# An antibody Fv against a Cronobacter DUF1311 protein

Covering a charged side chain strips away water that a binder must somehow replace, while covering a hydrophobic one calls for a close fit. This mostly helical site on a DUF1311 domain-containing protein from Cronobacter poses both problems at once, with aspartates and lysine lying among leucine, methionine and phenylalanine.

Target: MGTLNDRSQRALKNAFEAKLSEINAFDFTRWWRGTQAQKDQMISTLKKNQAAWLSYRDDYCGLVTTADQGTHAFSENMLSCILNMNSEREKALLAIQPAPAE

Starting Fv: VH: QVQLKESGPGLVAPSQSLSITCTVSGFSLSDAYIHWVRQPPGKGLEWLGVILQLGVAFYNSALMSRVSISKDNSKSQVFLKMKSLQTDDTAMYYCARLADEYDYDDEEKSYWGQGTSVTVSS VL: QAVVTQESALTTSPGETVTLTCRSSTGAVAEVSYVNWVQEKPDHLFTGLIGGFNTRFPGVPARFSGSLIGDKAALTITGAQTEDEAIYFCALQYFYLWVFGGGTKLTVL

Folding the sequences together gives this model.
Amino acid sequence: MGTLNDRSQRALKNAFEAKLSEINAFDFTRWWRGTQAQKDQMISTLKKNQAAWLSYRDDYCGLVTTADQGTHAFSENMLSCILNMNSEREKALLAIQPAPAE
Amino acid sequence: QVQLKESGPGLVAPSQSLSITCTVSGFSLSDAYIHWVRQPPGKGLEWLGVILQLGVAFYNSALMSRVSISKDNSKSQVFLKMKSLQTDDTAMYYCARLADEYDYDDEEKSYWGQGTSVTVSS
Amino acid sequence: QAVVTQESALTTSPGETVTLTCRSSTGAVAEVSYVNWVQEKPDHLFTGLIGGFNTRFPGVPARFSGSLIGDKAALTITGAQTEDEAIYFCALQYFYLWVFGGGTKLTVL
């Protein structure tokens, strides 16, 4: 639990911080009528979105493991849920890009 | 200023139920996990359970048939309910916001309530 | 369900280094859980010291350090002070679940 979970949590945090850095380094004048305020709002929204997602993950994995509480299966099912959720969130973070798609 | 304060009945008869309210201030319950811990007289700490930000709760497996944790975010209150009390349930009961390594805020620390004394006596 | 074992009592002197240990009945501590350390002073004043294994929380004096020694977790106080006289609990943490040890009463004479 500790080693796998620790690596997964650190990977997610690193992915989040890397995305913040990517957006912060982006030249916002490349957006249609881009402004610094718009870029600041994207950063602020990403931070709020990540915090809300972390709450969602924790409660969701709690629901997934509710029937397993007090049993042998709890630890493995909780770990699997968290690792899977973190991996999918890292992919979702990659999809957030400041550069125009075209 | 982060604060937690427990309020409970003080004295409970055996076989009765316990209700304790933790009132918090200085933060939103939708942003925090709240733990319940008790300490019998002259003994160590016993973790009872935790309620997560959106309301899912986990319990000490030895006690989960008797313990229920809930909250009301709008009132800034967390509730501990415990049934079928016996004399060995006599303890100080605490609510706490416990920091851990997973926090994205490196300045996060733990906050404990002052505790409320519960005596189970016939 | 893990049983967490700590020394019941230890005595040290100001300026000395003392190490408190924390052992799990289920095996090596680091393979099964994170370890947290909590200090209790009179009257029921609880302070979180260490999270994870060795992460000192804000405001905790540098003389407190967490480590792993073999299969156990350890809290080391380097240069103990009279104000460090307290009860010290370790707690095993598996995600959101905690299991406390019995606590070590540290006396500083």

All structures and outcomes here are computed predictions, with no experiment behind them. Numbering is sequential along each chain rather than by an antibody scheme. Binder residues are marked VH or VL, and unmarked residues belong to the target. Each candidate is built from, and compared with, the best design so far, called the working design.

## CDR-H2 and the aromatic contacts

Problem: How does VH p.Phe58Arg + p.Tyr104Glu with VL p.Tyr34Gly compare with the start?

Solution: It ranks lower. In the start, VH Phe58 (CDR-H2) covers Gly62, Gln69, Phe74 and Met78. VH Tyr104 (CDR-H3) lies against Lys13, Phe16 and Leu54 and hydrogen-bonds to Gln50, while VL Tyr34 (CDR-L1) bonds to Asp6. The candidate has no reliable placement, plausibly because charges now face hydrophobic surfaces.

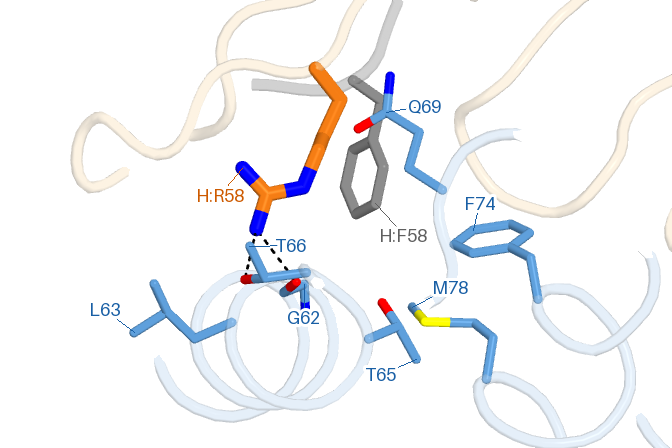
VH p.Phe58Arg near Gln69, Phe74 and Met78, with the old side chain gray, the new one orange and target residues blue. In every panel, a dashed line is a polar contact in that particular model; the text counts only contacts that most of the models share.

Problem: What follows from VH p.Leu52Phe + p.Phe58Leu with VL p.Val32Ala?

Solution: This candidate ranks higher and becomes the working design. VH Phe52 extends its predecessor's contact with Asp58 to Asp59. VH Leu58 keeps Gln69 and Phe74 but gives up Gly62 and Met78, and VL position 32 has no stable contact either way. Broader coverage of the aspartates may help, though no replacement is isolated.

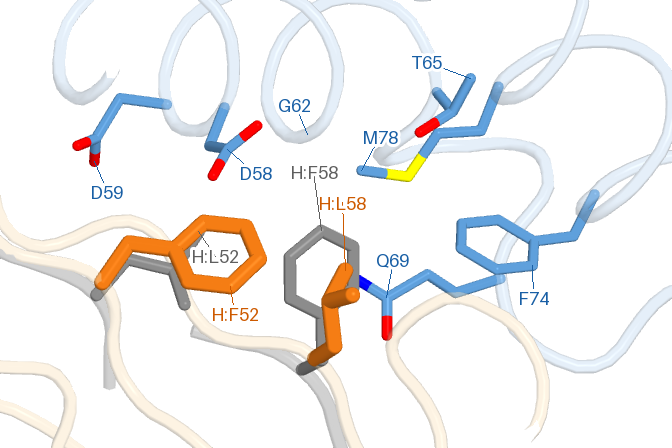
VH p.Leu52Phe + p.Phe58Leu with Asp58, Asp59, Gln69 and Phe74.

Problem: How does VH p.Val56Tyr + p.Glu101Asn + p.Tyr104Ile fare?

Solution: By the model, it is less likely to bind. VH Tyr56 adds packing with Leu63 and hydrogen bonds to Thr66 and the Gly62 backbone, and VH Asn101 removes a negative charge near Asp6. However, VH Ile104 loses the tyrosine's hold on Lys13, Phe16, Gln50 and Leu54, which probably outweighs those gains.

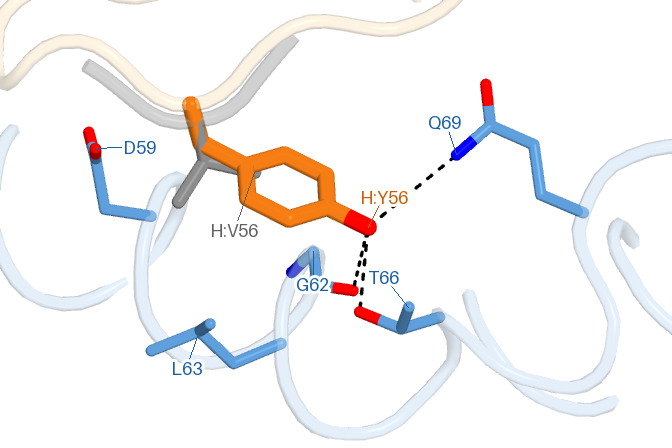
VH p.Val56Tyr beside Gly62, Leu63 and Thr66.

Problem: What does VH p.Val56Pro + p.Leu58Lys + p.Tyr104Thr do?

Solution: It ranks far lower, and the complex is uncertain. VH Val56 bonds to Asp59 through its backbone, and proline has no amide hydrogen to offer. Lysine also brings charge toward Phe74, while threonine is probably too short for Phe16.

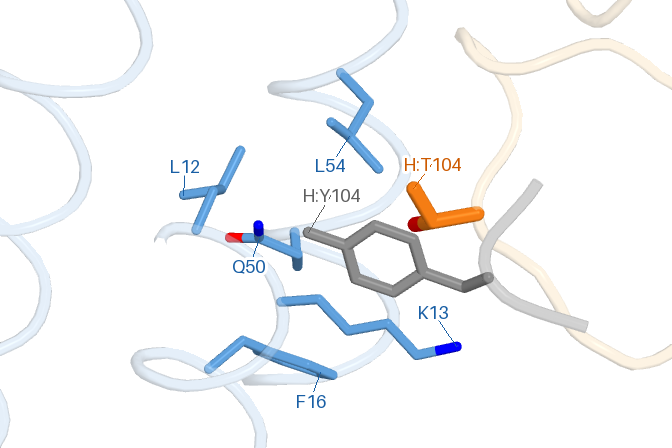
VH p.Tyr104Thr with Lys13, Phe16, Gln50 and Leu54.

Problem: Where does VH p.Phe52Trp + p.Tyr102Leu + p.Tyr104Asn rank?

Solution: Far lower, with no dependable pose. VH Tyr102 normally bonds to Asn5 and rests on Gln9, and leucine cannot make that bond. Losing both CDR-H3 rings may loosen the loop, while tryptophan may crowd Asp58 and Asp59.

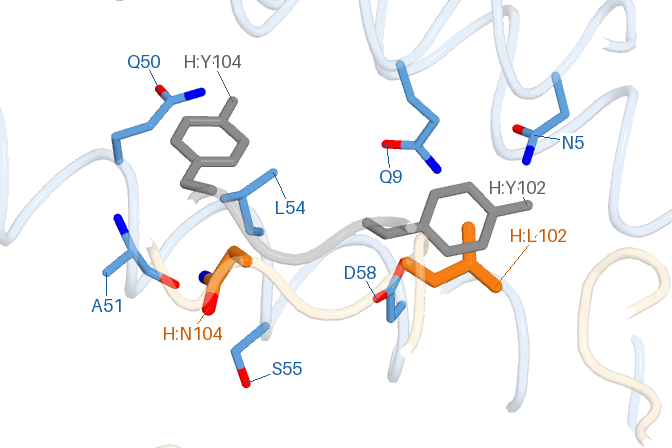
VH p.Tyr102Leu + p.Tyr104Asn laid onto the earlier design's pose, near Asn5, Gln9, Gln50 and Leu54.

## Around Asp58 and Asp59

Problem: What happens with VH p.Leu54Asn + p.Gly55Arg and VL p.Tyr96Gln?

Solution: Predicted binding becomes much less likely, and the model cannot settle on a pose. VH Leu54 and VH Gly55 present their backbone to Asp59, an arrangement that may need glycine's flexibility. VL Tyr96 (CDR-L3) bonds to Arg57 and Asp58 and touches Met78 and Ile82, hydrophobic partners that glutamine probably suits poorly.

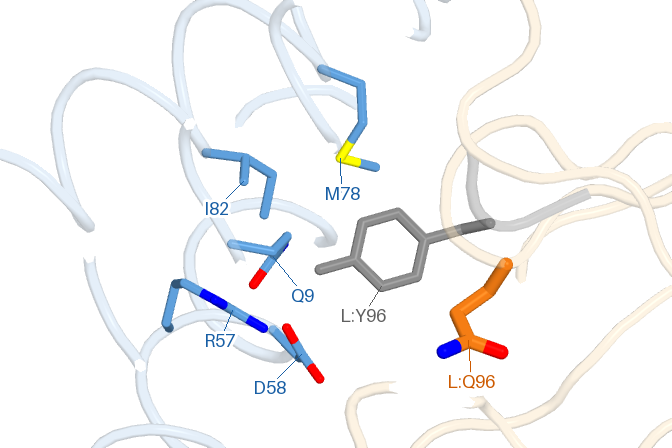
VL p.Tyr96Gln among Arg57, Asp58, Met78 and Ile82.

Problem: How does VH p.Tyr33Phe + p.Leu54Phe + p.Asp106Arg compare?

Solution: It ranks far lower. VH Phe33 (CDR-H1) still touches Asp58 but loses the hydrogen bond, possibly leaving that carboxylate covered and short of partners. VH Phe54 adds contact with Ser55. VH Asp106 only grazes Lys13, and the like-charged arginine makes no stable contact. The bond from VH Tyr104 to Gln50 also disappears.

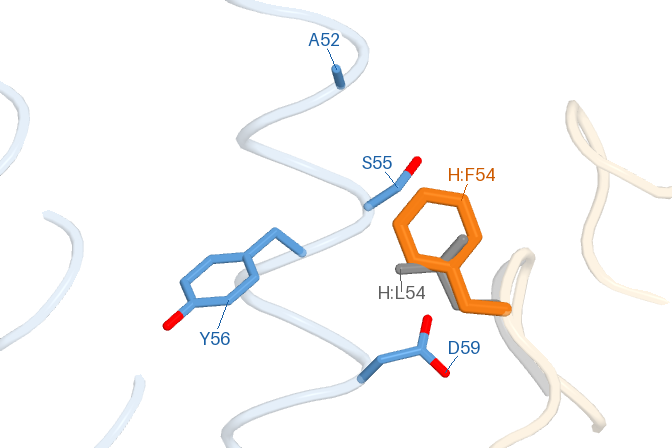
VH p.Leu54Phe beside Ser55, Tyr56 and Asp59.

## CDR-H3 and CDR-L3

Problem: What comes of VH p.Tyr104Asn with VL p.Tyr96Phe?

Solution: The candidate ranks lower. Of the tyrosine's partners, VH Asn104 retains only Phe16. VL Phe96 stays against Asp58 and Met78 but loses its hydrogen bonds and Ile82. Either loss could contribute.

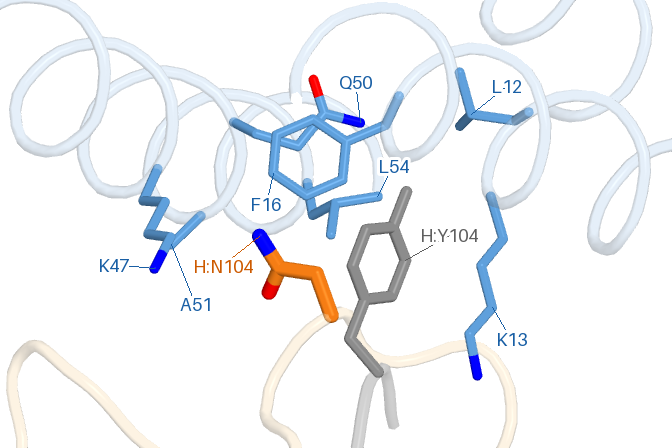
VH p.Tyr104Asn with Lys13, Phe16, Gln50 and Leu54.

Problem: How does the model judge VH p.Phe52Tyr + p.Tyr59Trp + p.Tyr104Asn?

Solution: It is much less likely to bind and has no trustworthy pose. VH Tyr59 meets Gln69 through its backbone, so tryptophan offers no obvious gain. A hydroxyl at VH position 52 may fit poorly by the aspartates, and asparagine again removes the ring that covers Leu54.

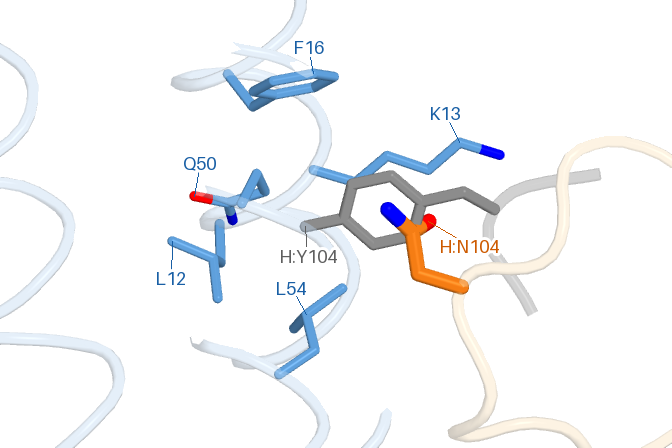
VH p.Tyr104Asn laid onto the earlier design's pose, near Lys13, Phe16 and Leu54.

Problem: What is the effect of VH p.Val56Thr + p.Tyr104Ser with VL p.Tyr96Phe?

Solution: The ranking is lower. VH Thr56 keeps valine's branched shape and backbone bond, adding a hydroxyl bond to Asp59 and contact with Leu63. VL Phe96 again sheds its polar contacts. VH Ser104 hardly reaches Phe16, and the vacated patch is a likely cost.

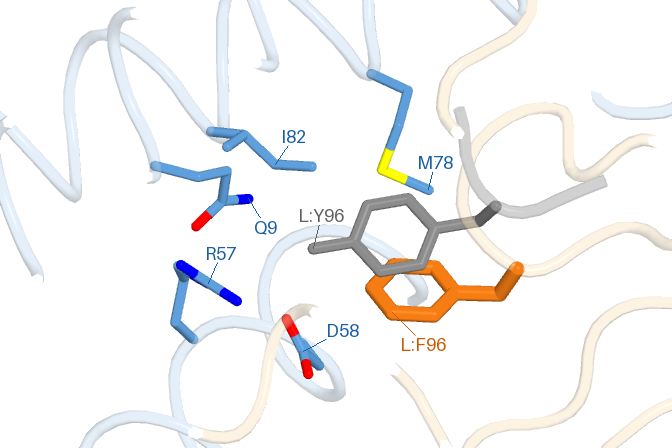
VL p.Tyr96Phe with Arg57, Asp58, Met78 and Ile82.

Problem: Where does VH p.Leu58Tyr + p.Tyr104Thr with VL p.Tyr96Thr stand?

Solution: It ranks far lower, without a convincing placement. The threonines probably fall short of Phe16 and Leu54 on one side and Met78 and Ile82 on the other. The effect of tyrosine replacing the leucine beside Phe74 cannot be separated out.

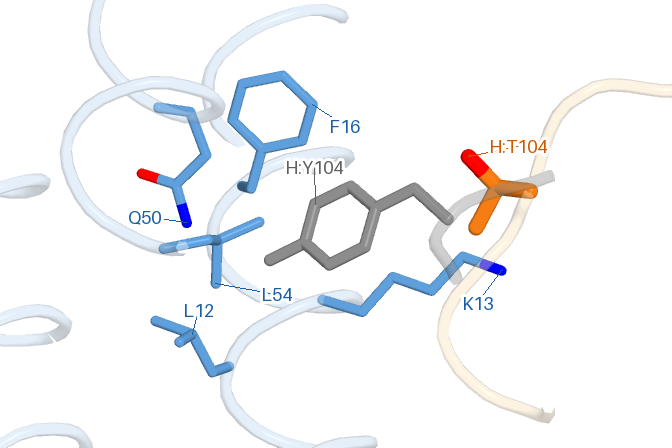
VH p.Tyr104Thr laid onto the earlier design's pose, near Phe16, Gln50 and Leu54.

## The helix face around Ser55

Problem: What does VH p.Gln53Val with VL p.Glu31Asp change?

Solution: The candidate is more likely to bind, by the model, and both replacements carry forward. VH Val53 gives up glutamine's hydrogen bond to Ser55, keeps the packing and gains a backbone bond to Asp59. Valine may seat CDR-H2 better. VL position 31 has no lasting contact before or after, so contacts cannot explain any part it plays.

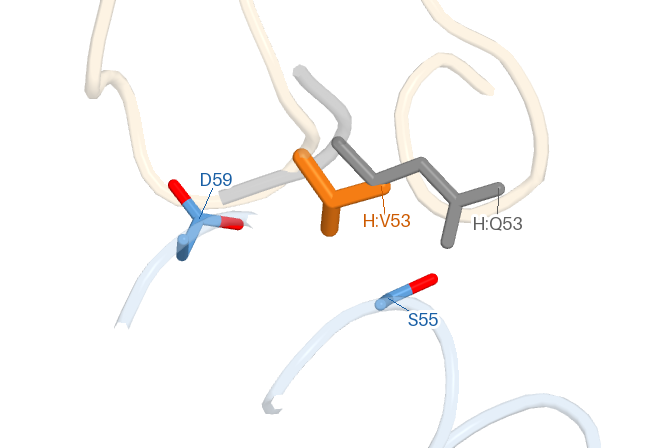
VH p.Gln53Val beside Ser55 and Asp59.

Problem: How does VH p.Leu54Ser + p.Tyr104Ile with VL p.Tyr96Asn perform?

Solution: It ranks far lower and finds no secure pose. Smaller side chains replace those resting on Asp59, on Phe16 and Leu54, and on Met78 and Ile82, probably removing too much packing at once. Isoleucine's hydrophobicity alone seems a poor substitute for a ring's reach.

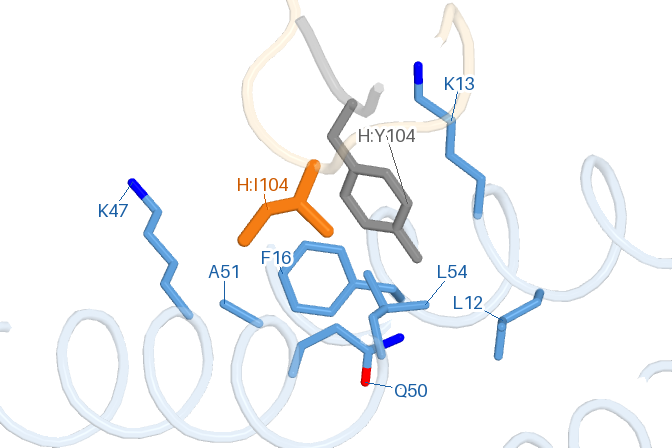
VH p.Tyr104Ile with Lys13, Phe16, Gln50 and Leu54.

Problem: What results from VH p.Ser30Gly + p.Tyr33Ile + p.Leu54Trp?

Solution: The model finds binding much less likely. VH Trp54 spreads onto Ser55 and Tyr56, but VH Ile33 abandons Asp58, and VL Tyr96 loses Arg57 and Ile82. VH position 30 stays out of steady contact. Both candidates lacking VH Tyr33 fare badly, suggesting its hydroxyl matters, although both also enlarge VH position 54.

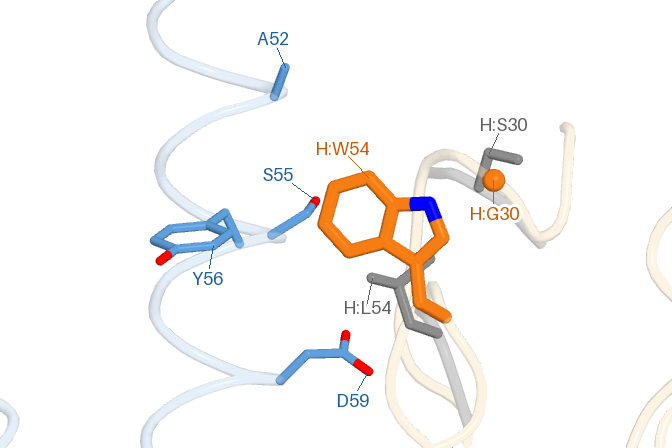
VH p.Ser30Gly + p.Leu54Trp with Ser55, Tyr56 and Asp59.

## CDR-H3 and its partner loops

Problem: How does VH p.Tyr102Met + p.Asp103Ser + p.Tyr104Trp rank?

Solution: About level, so the working design stays. VH Trp104 loses the bond to Gln50 but keeps the tyrosine's packing and adds Leu12. VH Met102 holds Gln9 without Asn5, and VH position 103 still just brushes Lys13. A large aromatic ring appears able to serve this patch even without a hydroxyl.

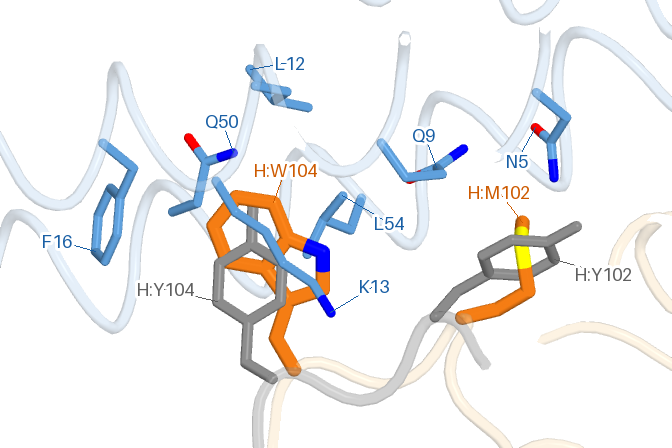
VH p.Tyr102Met + p.Tyr104Trp with Gln9, Leu12, Phe16 and Leu54.

Problem: What happens under VH p.Leu54Tyr + p.Gly55Asp + p.Tyr104Thr?

Solution: This candidate ranks far lower. The backbone bonds to Asp59 survive, and VH Tyr54 gains Ser55 and Tyr56. Yet VH Asp55 brings negative charge near Asp59, and VH Thr104 keeps only a faint touch on Leu54. Repulsion and lost packing may both contribute.

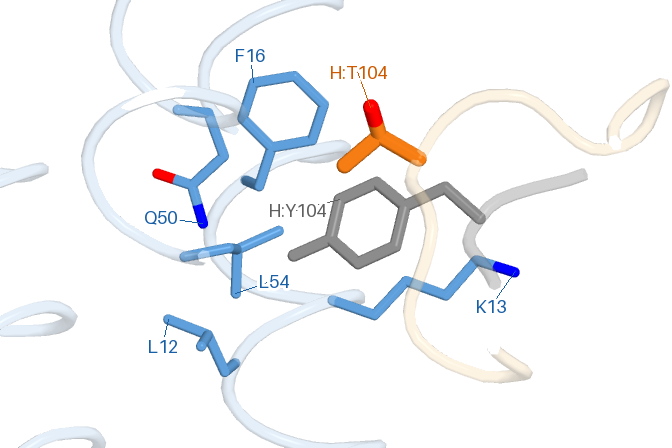
VH p.Tyr104Thr with Lys13, Phe16, Gln50 and Leu54.

Problem: How does VH p.Val56Thr + p.Asp100Arg with VL p.Tyr96Phe fare?

Solution: It ranks higher and becomes the working design. VH Arg100 bonds to Ser55, where aspartate had no stable contact, and its charge may suit this acidic helix. VH Thr56 adds its bond to Asp59 and packing with Leu63. VL Phe96 keeps Asp58 and Met78 without hydrogen bonds, while VH Tyr102 switches its bond from Asn5 to Asp6.

The same threonine and phenylalanine rank lower alongside VH Ser104, which points to that serine as the earlier liability. The arginine and the updated background also differ, so this remains an inference.

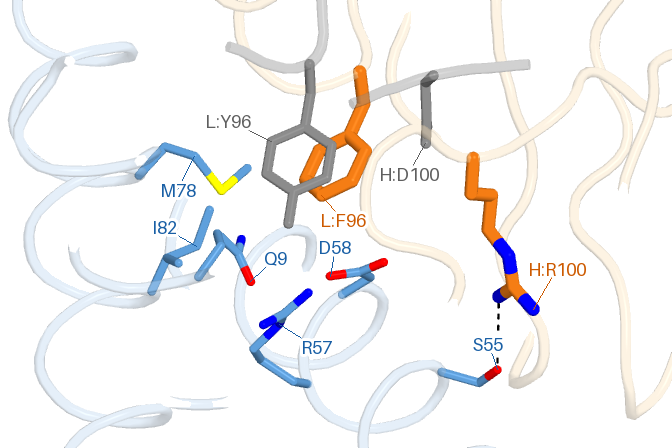
VH p.Asp100Arg and VL p.Tyr96Phe with Ser55, Arg57, Asp58 and Met78.

Problem: What follows from VH p.Phe52Leu + p.Tyr104Trp?

Solution: It ranks far lower. VH Leu52 still touches Asp58 and Asp59, and VH Trp104 gains Leu12 while losing Gln50. Nearby, VH Thr56 loses Leu63 and VH Leu58 loses Phe74. Since tryptophan is tolerated in an earlier candidate, suspicion falls on the missing VH Phe52 ring, though the contacts do not fully explain so large a drop.

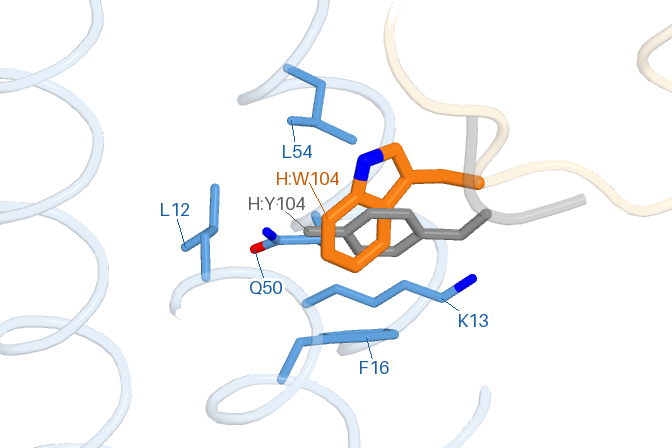
VH p.Tyr104Trp with Leu12, Lys13, Phe16, Gln50 and Leu54.

## The assembled interface

The best design carries VH p.Leu52Phe + p.Gln53Val + p.Val56Thr + p.Phe58Leu + p.Asp100Arg and VL p.Glu31Asp + p.Val32Ala + p.Tyr96Phe. It ranks far higher than the start, and its predicted interface is confident.

Final Fv: VH: QVQLKESGPGLVAPSQSLSITCTVSGFSLSDAYIHWVRQPPGKGLEWLGVIFVLGTALYNSALMSRVSISKDNSKSQVFLKMKSLQTDDTAMYYCARLAREYDYDDEEKSYWGQGTSVTVSS VL: QAVVTQESALTTSPGETVTLTCRSSTGAVADASYVNWVQEKPDHLFTGLIGGFNTRFPGVPARFSGSLIGDKAALTITGAQTEDEAIYFCALQYFFLWVFGGGTKLTVL

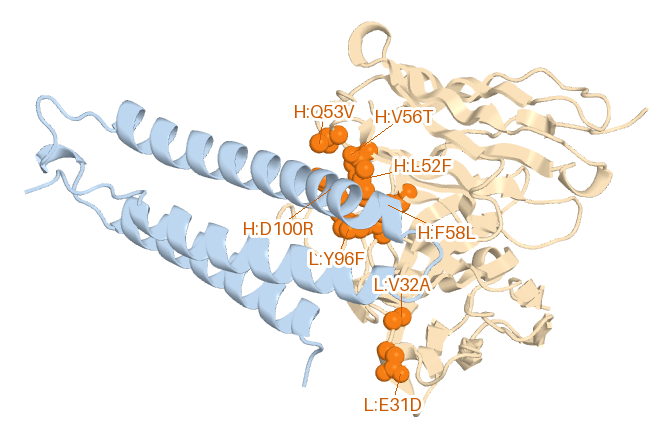
The whole final complex, with the target pale blue, the binder pale orange and side chains that differ from the start as orange spheres.

The predictions favor hydrogen-bond donors around the target's central aspartates: VH Tyr33 for Asp58, and the backbone of VH Leu54, Gly55 and Thr56, plus the threonine hydroxyl, for Asp59. VH Phe52 covers both aspartates, while VH Val53 and VH Arg100 meet Ser55.

On the flanks, they favor nonpolar packing. The patch of Lys13, Phe16 and Leu54 wants a large aromatic at VH position 104, with tyrosine the best supported. Met78 takes aromatic rings at VL positions 95 and 96, the latter needing no hydroxyl, and Phe74 takes VH Leu58 and VL Leu97.

The model disfavors candidates with a nonaromatic residue at VH position 104 or VL position 96, a charge at VH position 58, loss of VH Tyr33 or VH Gly55, or proline at VH position 56. Extra bulk at VH position 54 adds contacts without rescuing any candidate. Because replacements come in groups, each preference is an inference from the pattern.